A binder for this site faces a mixed chemical problem. The target, a pyrin domain-containing protein from Champsocephalus, offers a helical face where small nonpolar side chains lie among glutamates and lysines. A nanobody has to cover the greasy patches without burying a charge that has no partner.

Target sequence: MVDKLLLGTLEDLDKGDFGTFKGFLSQENLDGVKPIAVSKLEDASRGQTVTRMTRSYGGEMAVEVAVKILKEMSNMKAAEKLTKKYAGAVDVS

Starting nanobody: QVQLQESGGGLVQPGGSLRLSCAASGTIYSLASAGWYRQAPGKERELVASIIFGDFIVYAESVEGRFTISRDNVKNTLYLQMNSLKPEDTAMYYCRDYRSNSWGQGTQVTVSS

Predicted complex (target, then binder):
Amino acid sequence: MVDKLLLGTLEDLDKGDFGTFKGFLSQENLDGVKPIAVSKLEDASRGQTVTRMTRSYGGEMAVEVAVKILKEMSNMKAAEKLTKKYAGAVDVS
Amino acid sequence: QVQLQESGGGLVQPGGSLRLSCAASGTIYSLASAGWYRQAPGKERELVASIIFGDFIVYAESVEGRFTISRDNVKNTLYLQMNSLKPEDTAMYYCRDYRSNSWGQGTQVTVSS
């Protein structure tokens, strides 16, 4: 489920914003987050980027990393949307 | 598996305040990303507030400006400060740790005259 959520988020980014997003993934400027090597990202599609994030961070942490990057990009609307979808799971008794 | 325990619920008059606490145990990394949820009788459980990586915060529209989520890094405790309470806020309140997808057992909040 987190893979589809992340993919939807990256699909909503235009080409420039997606490039910026990958740039943040490769940088050491996210506290508590190990960067993904540039060589694994530079020609990665949105789907491939999702796979590399989930491989590197695990599914739940990958979503949290995406929220943090969107905030760093000043894309507060995308960060809020992703957070609400991620947090919006409902367990039915 | 993370074990979560809510506390701080009770009976309060409209306009009053309560502070809920959620203490975490079990894993090294707890409540850094977490949320408060509530469920009123006959309704689905709904998101009240979330905090991601201890700093990005989202509120439900119905509580924005009245409720404040926060986390104490030293105590590994999540808080919900609830001000200007209304009868519509009456519900069982749950905390959730997102990485473990663990829920607490809940604490009842009842707002009535």

Every structure and outcome here is computed, by comparing predicted complexes, and none is measured. Numbering runs sequentially along each chain, not by an antibody scheme. Edited positions always belong to the binder, and target residues are marked as such.

At the start, the binder's CDR2 lays I52, F53, F56 and V58 across the target's helices, while D55 pairs with target K68 and K71. Binder S33 and R99 both engage target E64, and Y37, L47, R96 and Y98 gather around target A87. Each variant is compared with the parent sequence, meaning the best design so far.

## Variant 1: positions 56 and 99

I expect F to L at position 56, together with R to K at position 99, to weaken binding greatly. In the parent sequence, F56 covers target V67, K71, A79 and E80, while R99 rests against target M61 and forms a salt bridge with target E64. The variant cannot be placed reliably on the target. Both edits look conservative, but leucine lacks the ring's broad face and lysine offers fewer hydrogen bonds than arginine. Either could be responsible, and both are dropped.

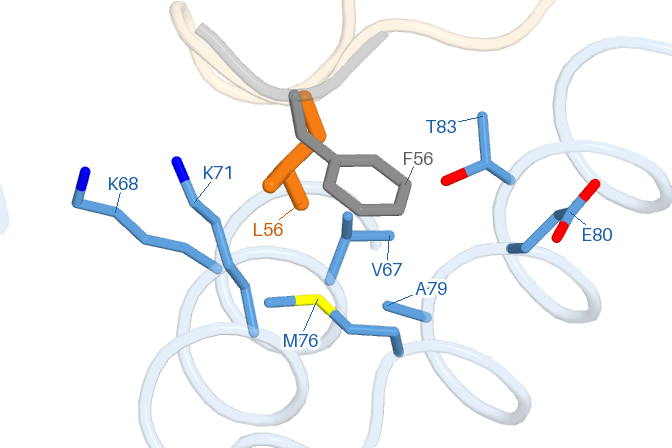
F to L at position 56, laid onto the earlier pose near target V67, K71, A79 and E80, with the old side chain gray, the new one orange and target residues blue. The close-ups each come from a single predicted structure, whose polar contacts are dashed; the text follows the consensus of the predictions, so the two can differ.

## Variant 2: position 53

With F to L at position 53, the modelled complex seems more tightly bound. The phenylalanine in this CDR2 position lies against target E64, V65 and K68. Leucine keeps E64 and K68 but trades V65 for M61. A smaller, more flexible nonpolar side chain may settle more easily between the carbon stems of those charged residues. This variant becomes the parent sequence.

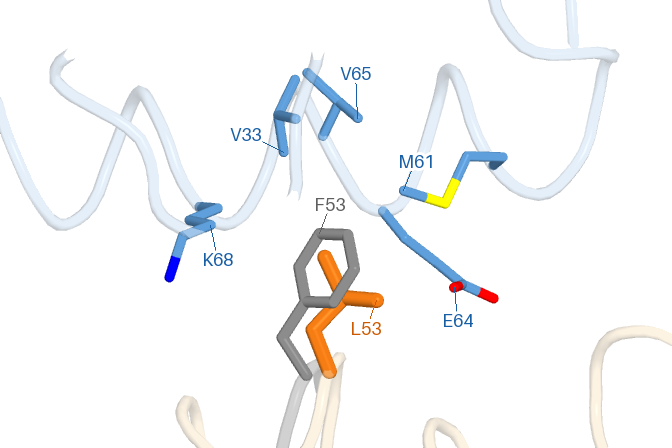
F to L at position 53, with target M61, E64, V65 and K68.

## Variant 3: positions 29 and 96

For Y to D at position 29 and R to A at position 96, the predicted affinity goes up. Position 29, in CDR1, has no lasting contact either way. In CDR3, R96 donates hydrogen bonds to the backbone of target A87 and A89, whereas alanine only grazes target V90.

The gains appear nearby: binder Y37 meets target D91, binder R45 forms a salt bridge with it, and binder Y98 reaches target V90. Removing the long arginine plausibly lets this end of the target settle against the framework, though the edits are not tested separately. Both carry forward.

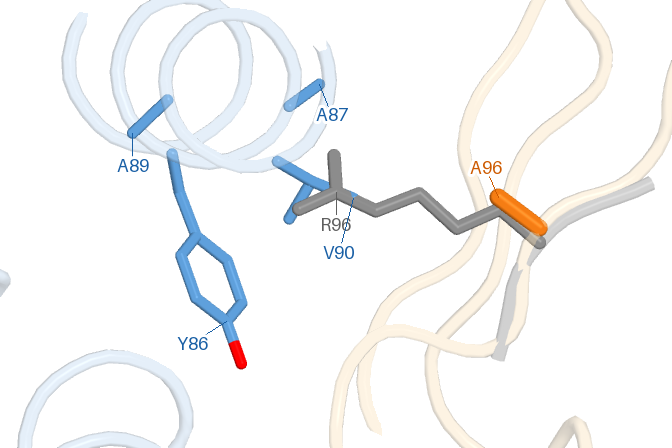
R to A at position 96, with target Y86, A87, A89 and V90.

## Variant 4: position 32

My prediction is that A to L at position 32 leaves binding about unchanged. Neither side chain makes steady contact from this CDR1 position, so the extra nonpolar surface presumably has nothing on the target to cover. The parent sequence stays.

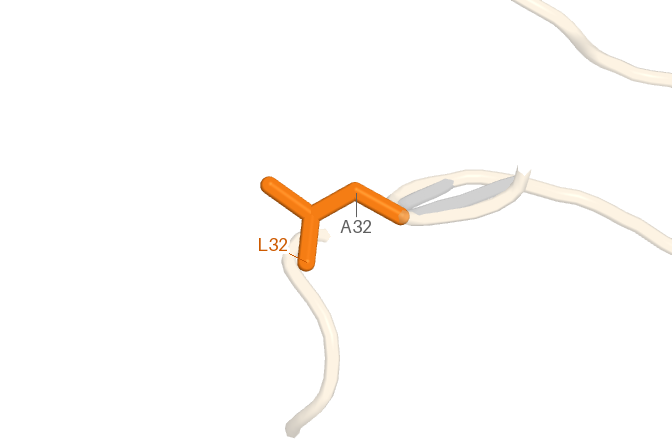
A to L at position 32, with no target residue close enough to draw.

## Variant 5: position 58

With V to Q at position 58, the predicted complex seems far more loosely bound. Valine, in CDR2, sits against target E80, T83 and K84, and glutamine retains only K84. Binder L53 picks up target V67 and F56 picks up target M76, but binder S33 and I52 stop packing against target E64, as does Y37 against target A87. A longer, polar side chain seems to fit poorly enough to shift the whole interface. Valine is kept.

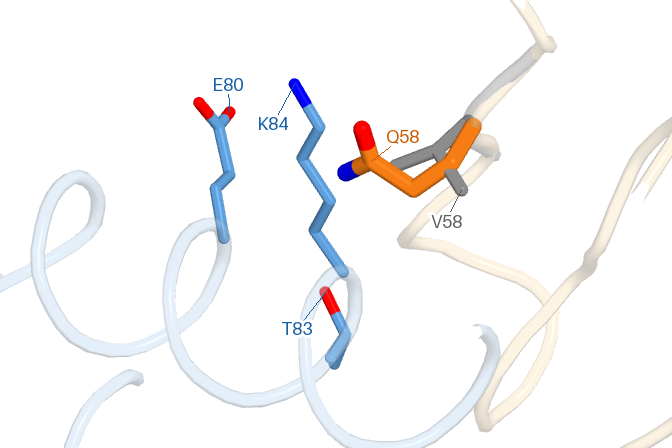
V to Q at position 58, with the old binder laid onto the new pose near target E80, T83 and K84.

## Variant 6: positions 30, 32 and 101

For S to A at position 30, A to L at position 32 and N to R at position 101, the computed affinity rises. The two CDR1 positions remain without steady contacts. In CDR3, N101 only brushes target V90, but arginine packs against it, hydrogen-bonds to the backbone of target A89 and forms a salt bridge with target E60. Binder L53 meanwhile lets go of target M61.

Arginine's reach and charge make it the likeliest contributor, especially as the edit at 32 was neutral alone, but its effect is not separated from the others. All three enter the parent sequence.

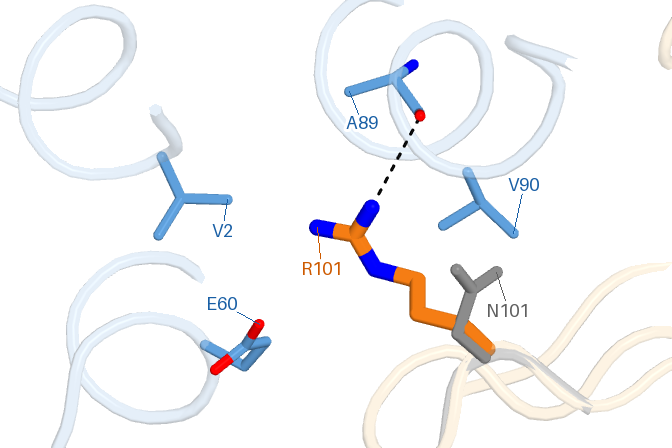
N to R at position 101, with target V2, E60, A89 and V90.

## Variant 7: position 58

I expect V to Q at position 58, now on the updated parent sequence, to weaken binding sharply. This time glutamine keeps target E80 and T83 and loses K84. Binder F56 gains target M76 and T83, while R101 comes off target V90. The details differ between the two backgrounds but the outcome repeats, suggesting that this spot suits a compact nonpolar side chain. Valine stays.

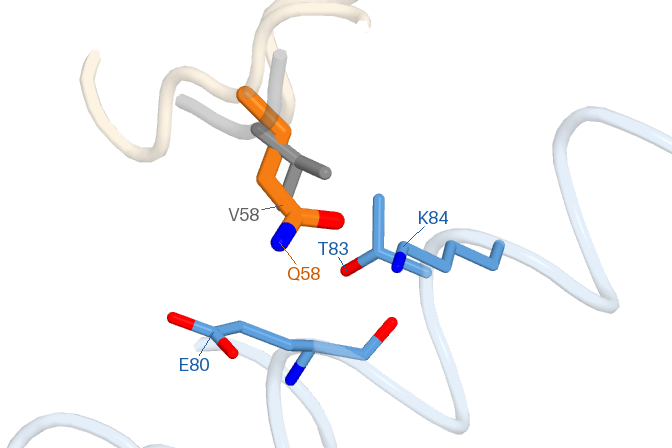
V to Q at position 58, with target E80, T83 and K84.

## Variant 8: position 98

With Y to F at position 98, the modelled complex seems about as tightly bound as before. Both CDR3 rings lie against target Y86, A87 and V90. The edit removes only a hydroxyl, so the ring itself probably does the work. The parent sequence keeps tyrosine.

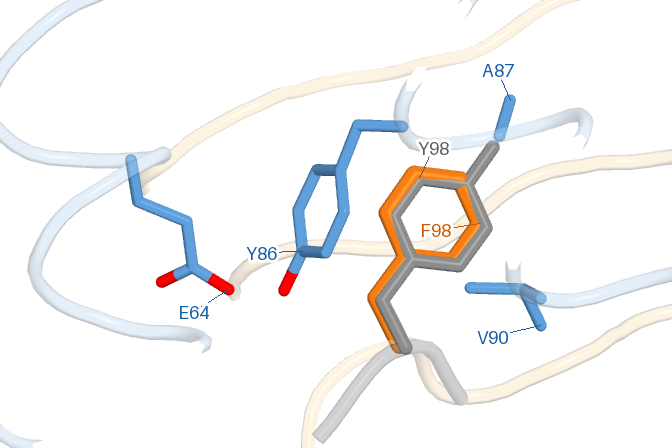
Y to F at position 98, with target E64, Y86, A87 and V90.

## Variant 9: positions 52, 53 and 99

For I to Y at position 52, L to I at position 53 and R to V at position 99, the predicted affinity falls steeply. Binder I52 normally sits centrally, among target E64, V67, T83 and Y86, with L53 and R99 also touching target E64. No dependable pose emerges for the variant. Tyrosine may crowd the centre, and valine cannot replace arginine's salt bridge, but the blame cannot be divided. None is kept.

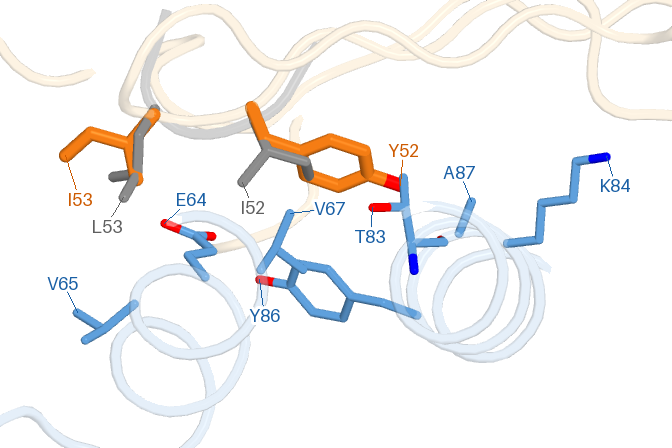
L to I at position 53 and I to Y at position 52, laid onto the earlier pose near target E64, V67, T83 and Y86.

## Variant 10: positions 96, 98 and 101

My prediction is that A to G at position 96, Y to W at position 98 and R to N at position 101 together weaken binding greatly. Glycine loses alanine's light touch on target V90. Tryptophan keeps the tyrosine's partners, although binder I52 loses target Y86. Asparagine gives up the salt bridge to target E60 and the hydrogen bond to target A89, merely skimming target V90, D91 and S93. That loss is a plausible cause, though the bulkier ring or a floppier loop could contribute. The parent sequence stands.

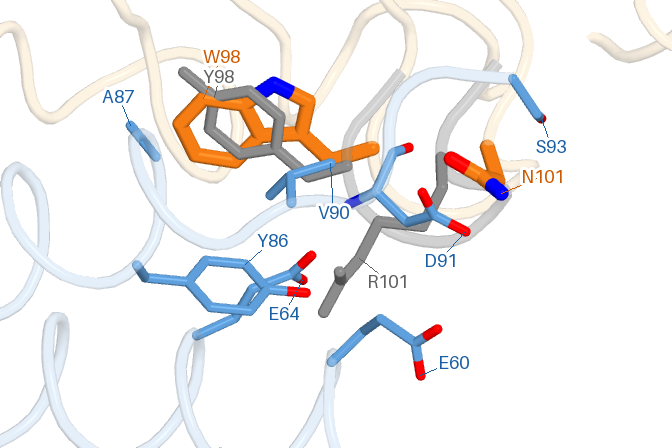
Y to W at position 98 and R to N at position 101, with target E60, Y86, A87 and V90.

## Variant 11: position 53

With L to K at position 53, the computed complex seems much more loosely bound. Leucine lies against target E64 and K68, and with lysine the binder's placement becomes uncertain. A positive charge might look attractive beside the glutamate, but it would also approach the target's lysine and be costly to bury. The position appears to want nonpolar packing, and leucine remains.

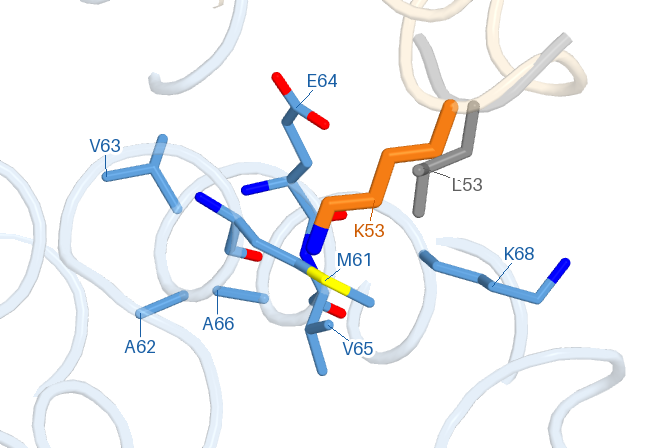
L to K at position 53, laid onto the earlier pose near target M61, E64, V65 and K68.

## Variant 12: positions 33 and 98

For S to N at position 33 and Y to P at position 98, the predicted affinity drops a long way. In the parent sequence, S33 in CDR1 hydrogen-bonds to target E64, and Y98 covers target Y86, A87 and V90. The variant has no trustworthy pose. Asparagine may be too long for serine's place, while proline removes the aromatic ring and constrains the backbone. Both edits are discarded.

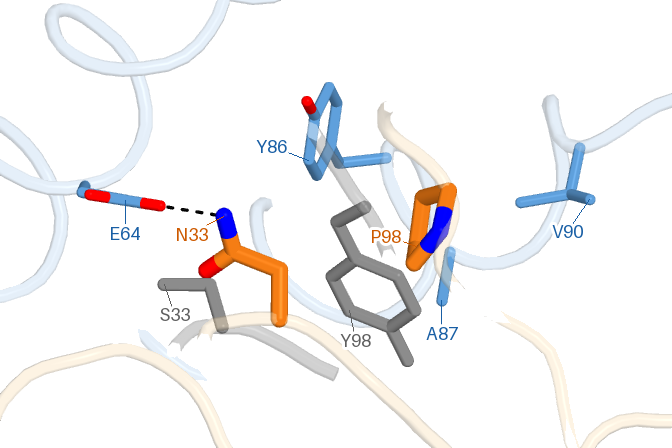
Y to P at position 98 and S to N at position 33, with target E64, Y86, A87 and V90.

## Variant 13: position 56

I expect F to N at position 56 to weaken binding substantially. Asparagine still touches target V67 and K71 and adds a hydrogen bond to target T83, but it loses target A79 and E80. Next door, binder D55 loses its salt bridge to target K71. The new hydrogen bond apparently cannot repay the loss of a broad ring, which may also steady its neighbour. Phenylalanine stays.

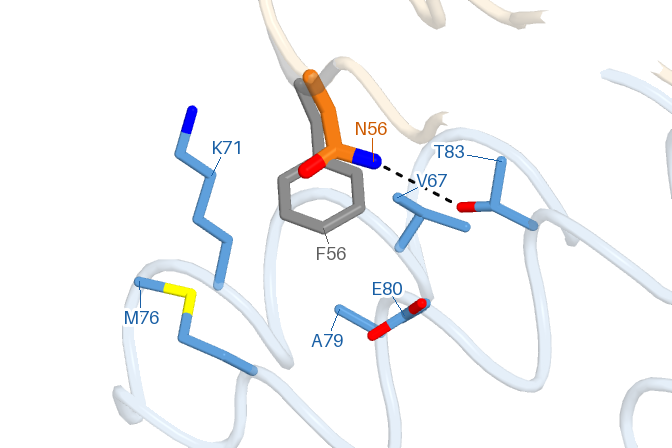
F to N at position 56, with target V67, K71, A79, E80 and T83.

## Variant 14: position 59

With Y to F at position 59, the predicted complex seems about equally tightly bound. Either ring only grazes target K84 from the end of CDR2, so the hydroxyl probably has little to offer the interface. The parent sequence is unchanged.

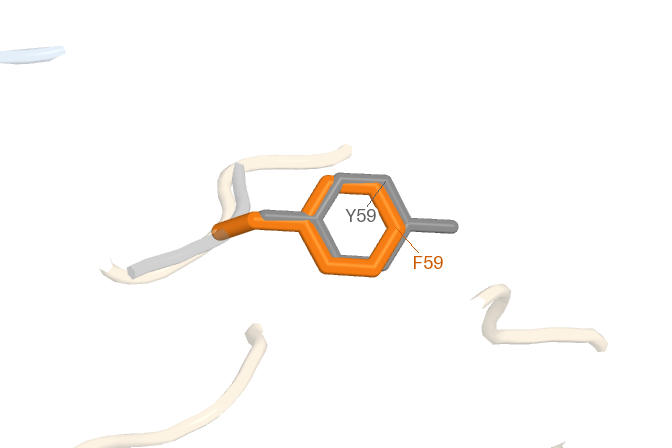
Y to F at position 59, with no target residue near enough to draw.

## Variant 15: positions 52, 53 and 98

For I to S at position 52, L to I at position 53 and Y to R at position 98, the computed affinity is far lower. The variant finds no convincing pose. Serine would leave a gap where I52 meets target V67 and Y86, and arginine would bring charge to the largely nonpolar patch under Y98. Isoleucine also reshapes the contact with target E64 and K68. Any of these could matter, and none carries forward.

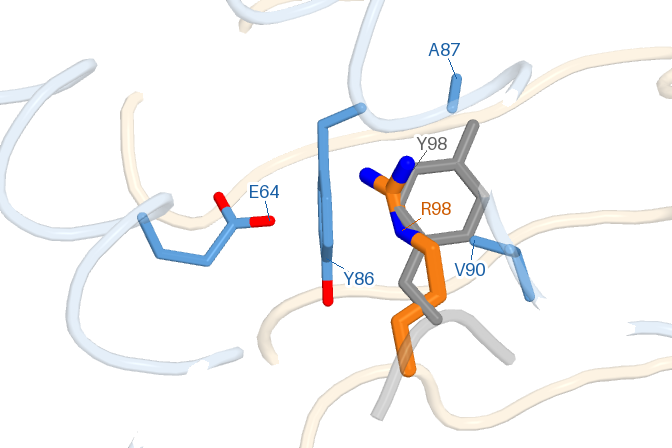
Y to R at position 98, with target E64, Y86, A87 and V90.

## Variant 16: positions 33, 53 and 99

My prediction is that S to V at position 33, L to I at position 53 and R to K at position 99 greatly weaken binding. All three original side chains touch target E64, and without them the pose is unresolved. Valine cannot supply serine's hydrogen bond, and the other edits alter shape and reach around the same glutamate. Isoleucine at 53 has appeared only alongside other edits, so its own effect is unknown. The parent sequence is retained.

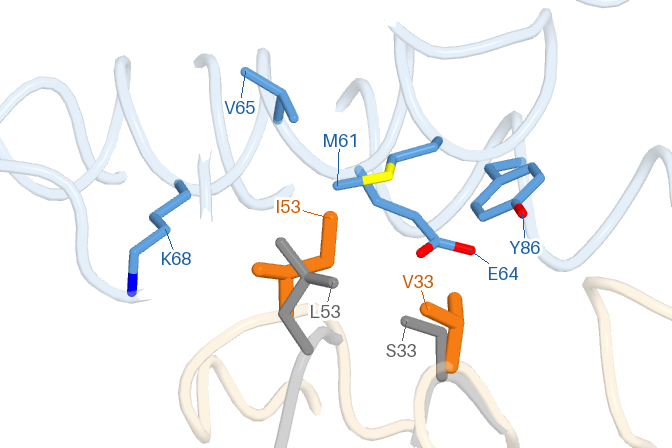
L to I at position 53 and S to V at position 33, laid onto the earlier pose near target M61, E64, V65 and K68.

## Variant 17: positions 50, 99 and 101

With S to D at position 50, R to F at position 99 and R to G at position 101, the modelled complex seems far more loosely bound. No reliable pose is found. The edits remove the arginines that pair with target E64 and E60, and add a negative charge where S50, in CDR2, lightly touches target T83 and A87. A poorer charge match to this acidic stretch is a reasonable explanation. All three are dropped.

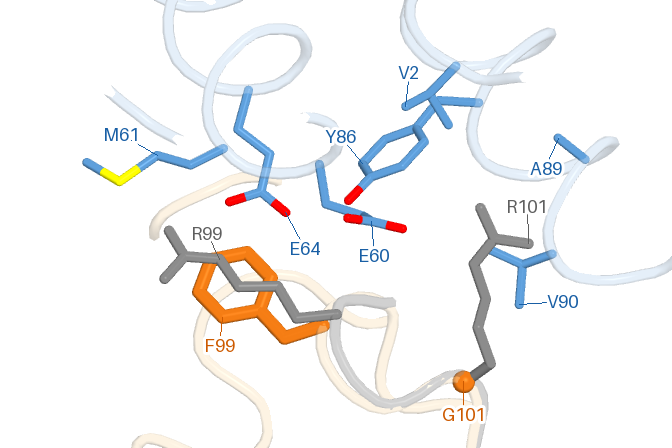
R to F at position 99 and R to G at position 101, laid onto the earlier pose near target E60, M61, E64 and V90.

## Variant 18: positions 31 and 96

For L to G at position 31 and A to R at position 96, the predicted affinity is sharply down. Position 31 has no steady contact before or after. Unlike alanine, arginine engages extensively, packing against target V90 and D91, hydrogen-bonding to the backbone of the first and forming a salt bridge with the second.

However, binder Y37 and R45 stop packing against target D91, and R101 loses its hydrogen bond to target A89. The arginine may be displacing better interactions than it supplies, although glycine could also loosen CDR1. Neither edit is kept.

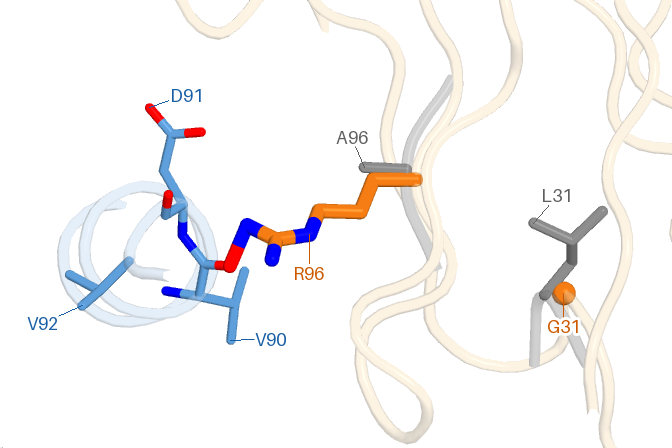
A to R at position 96 and L to G at position 31, with target V90, D91 and V92.

## What the predictions favor

The best design overall is variant 6, which has a confidently modelled interface and is predicted to bind far better than the start. It carries Y to D at position 29, S to A at 30, A to L at 32, F to L at 53, R to A at 96 and N to R at 101.

Final nanobody: QVQLQESGGGLVQPGGSLRLSCAASGTIDALLSAGWYRQAPGKERELVASIILGDFIVYAESVEGRFTISRDNVKNTLYLQMNSLKPEDTAMYYCADYRSRSWGQGTQVTVSS

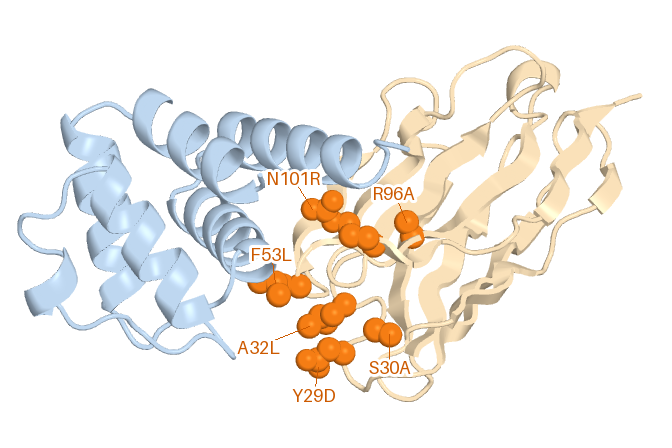
The whole final complex, with the target pale blue, the binder pale orange and side chains that differ from the start as orange spheres.

The predictions favor a nonpolar CDR2 surface on the target's helices: isoleucine at binder position 52, leucine at 53, a broad phenylalanine at 56 and a compact valine at 58. Single edits support the last three directly. Binder position 98 suits a ring over target Y86, A87 and V90, with tyrosine and phenylalanine about equal.

Around that surface, the favored design matches the target's polar groups: binder S33 and R99 with target E64, R101 with target E60, D55 with target K71, and R45 with target D91. Alanine at 96 seems to leave room for framework Y37, R45 and W103 to meet the target around V90 and D91. These preferences are less certain, since they rest on combined edits or on contacts alone.

The predictions argue against lysine at 53, asparagine at 56 and glutamine at 58 and, more tentatively, against removing the arginines at 99 and 101 or putting a bulky residue at 96. On this target, a new hydrogen bond or salt bridge appears worth having only if the surrounding packing survives.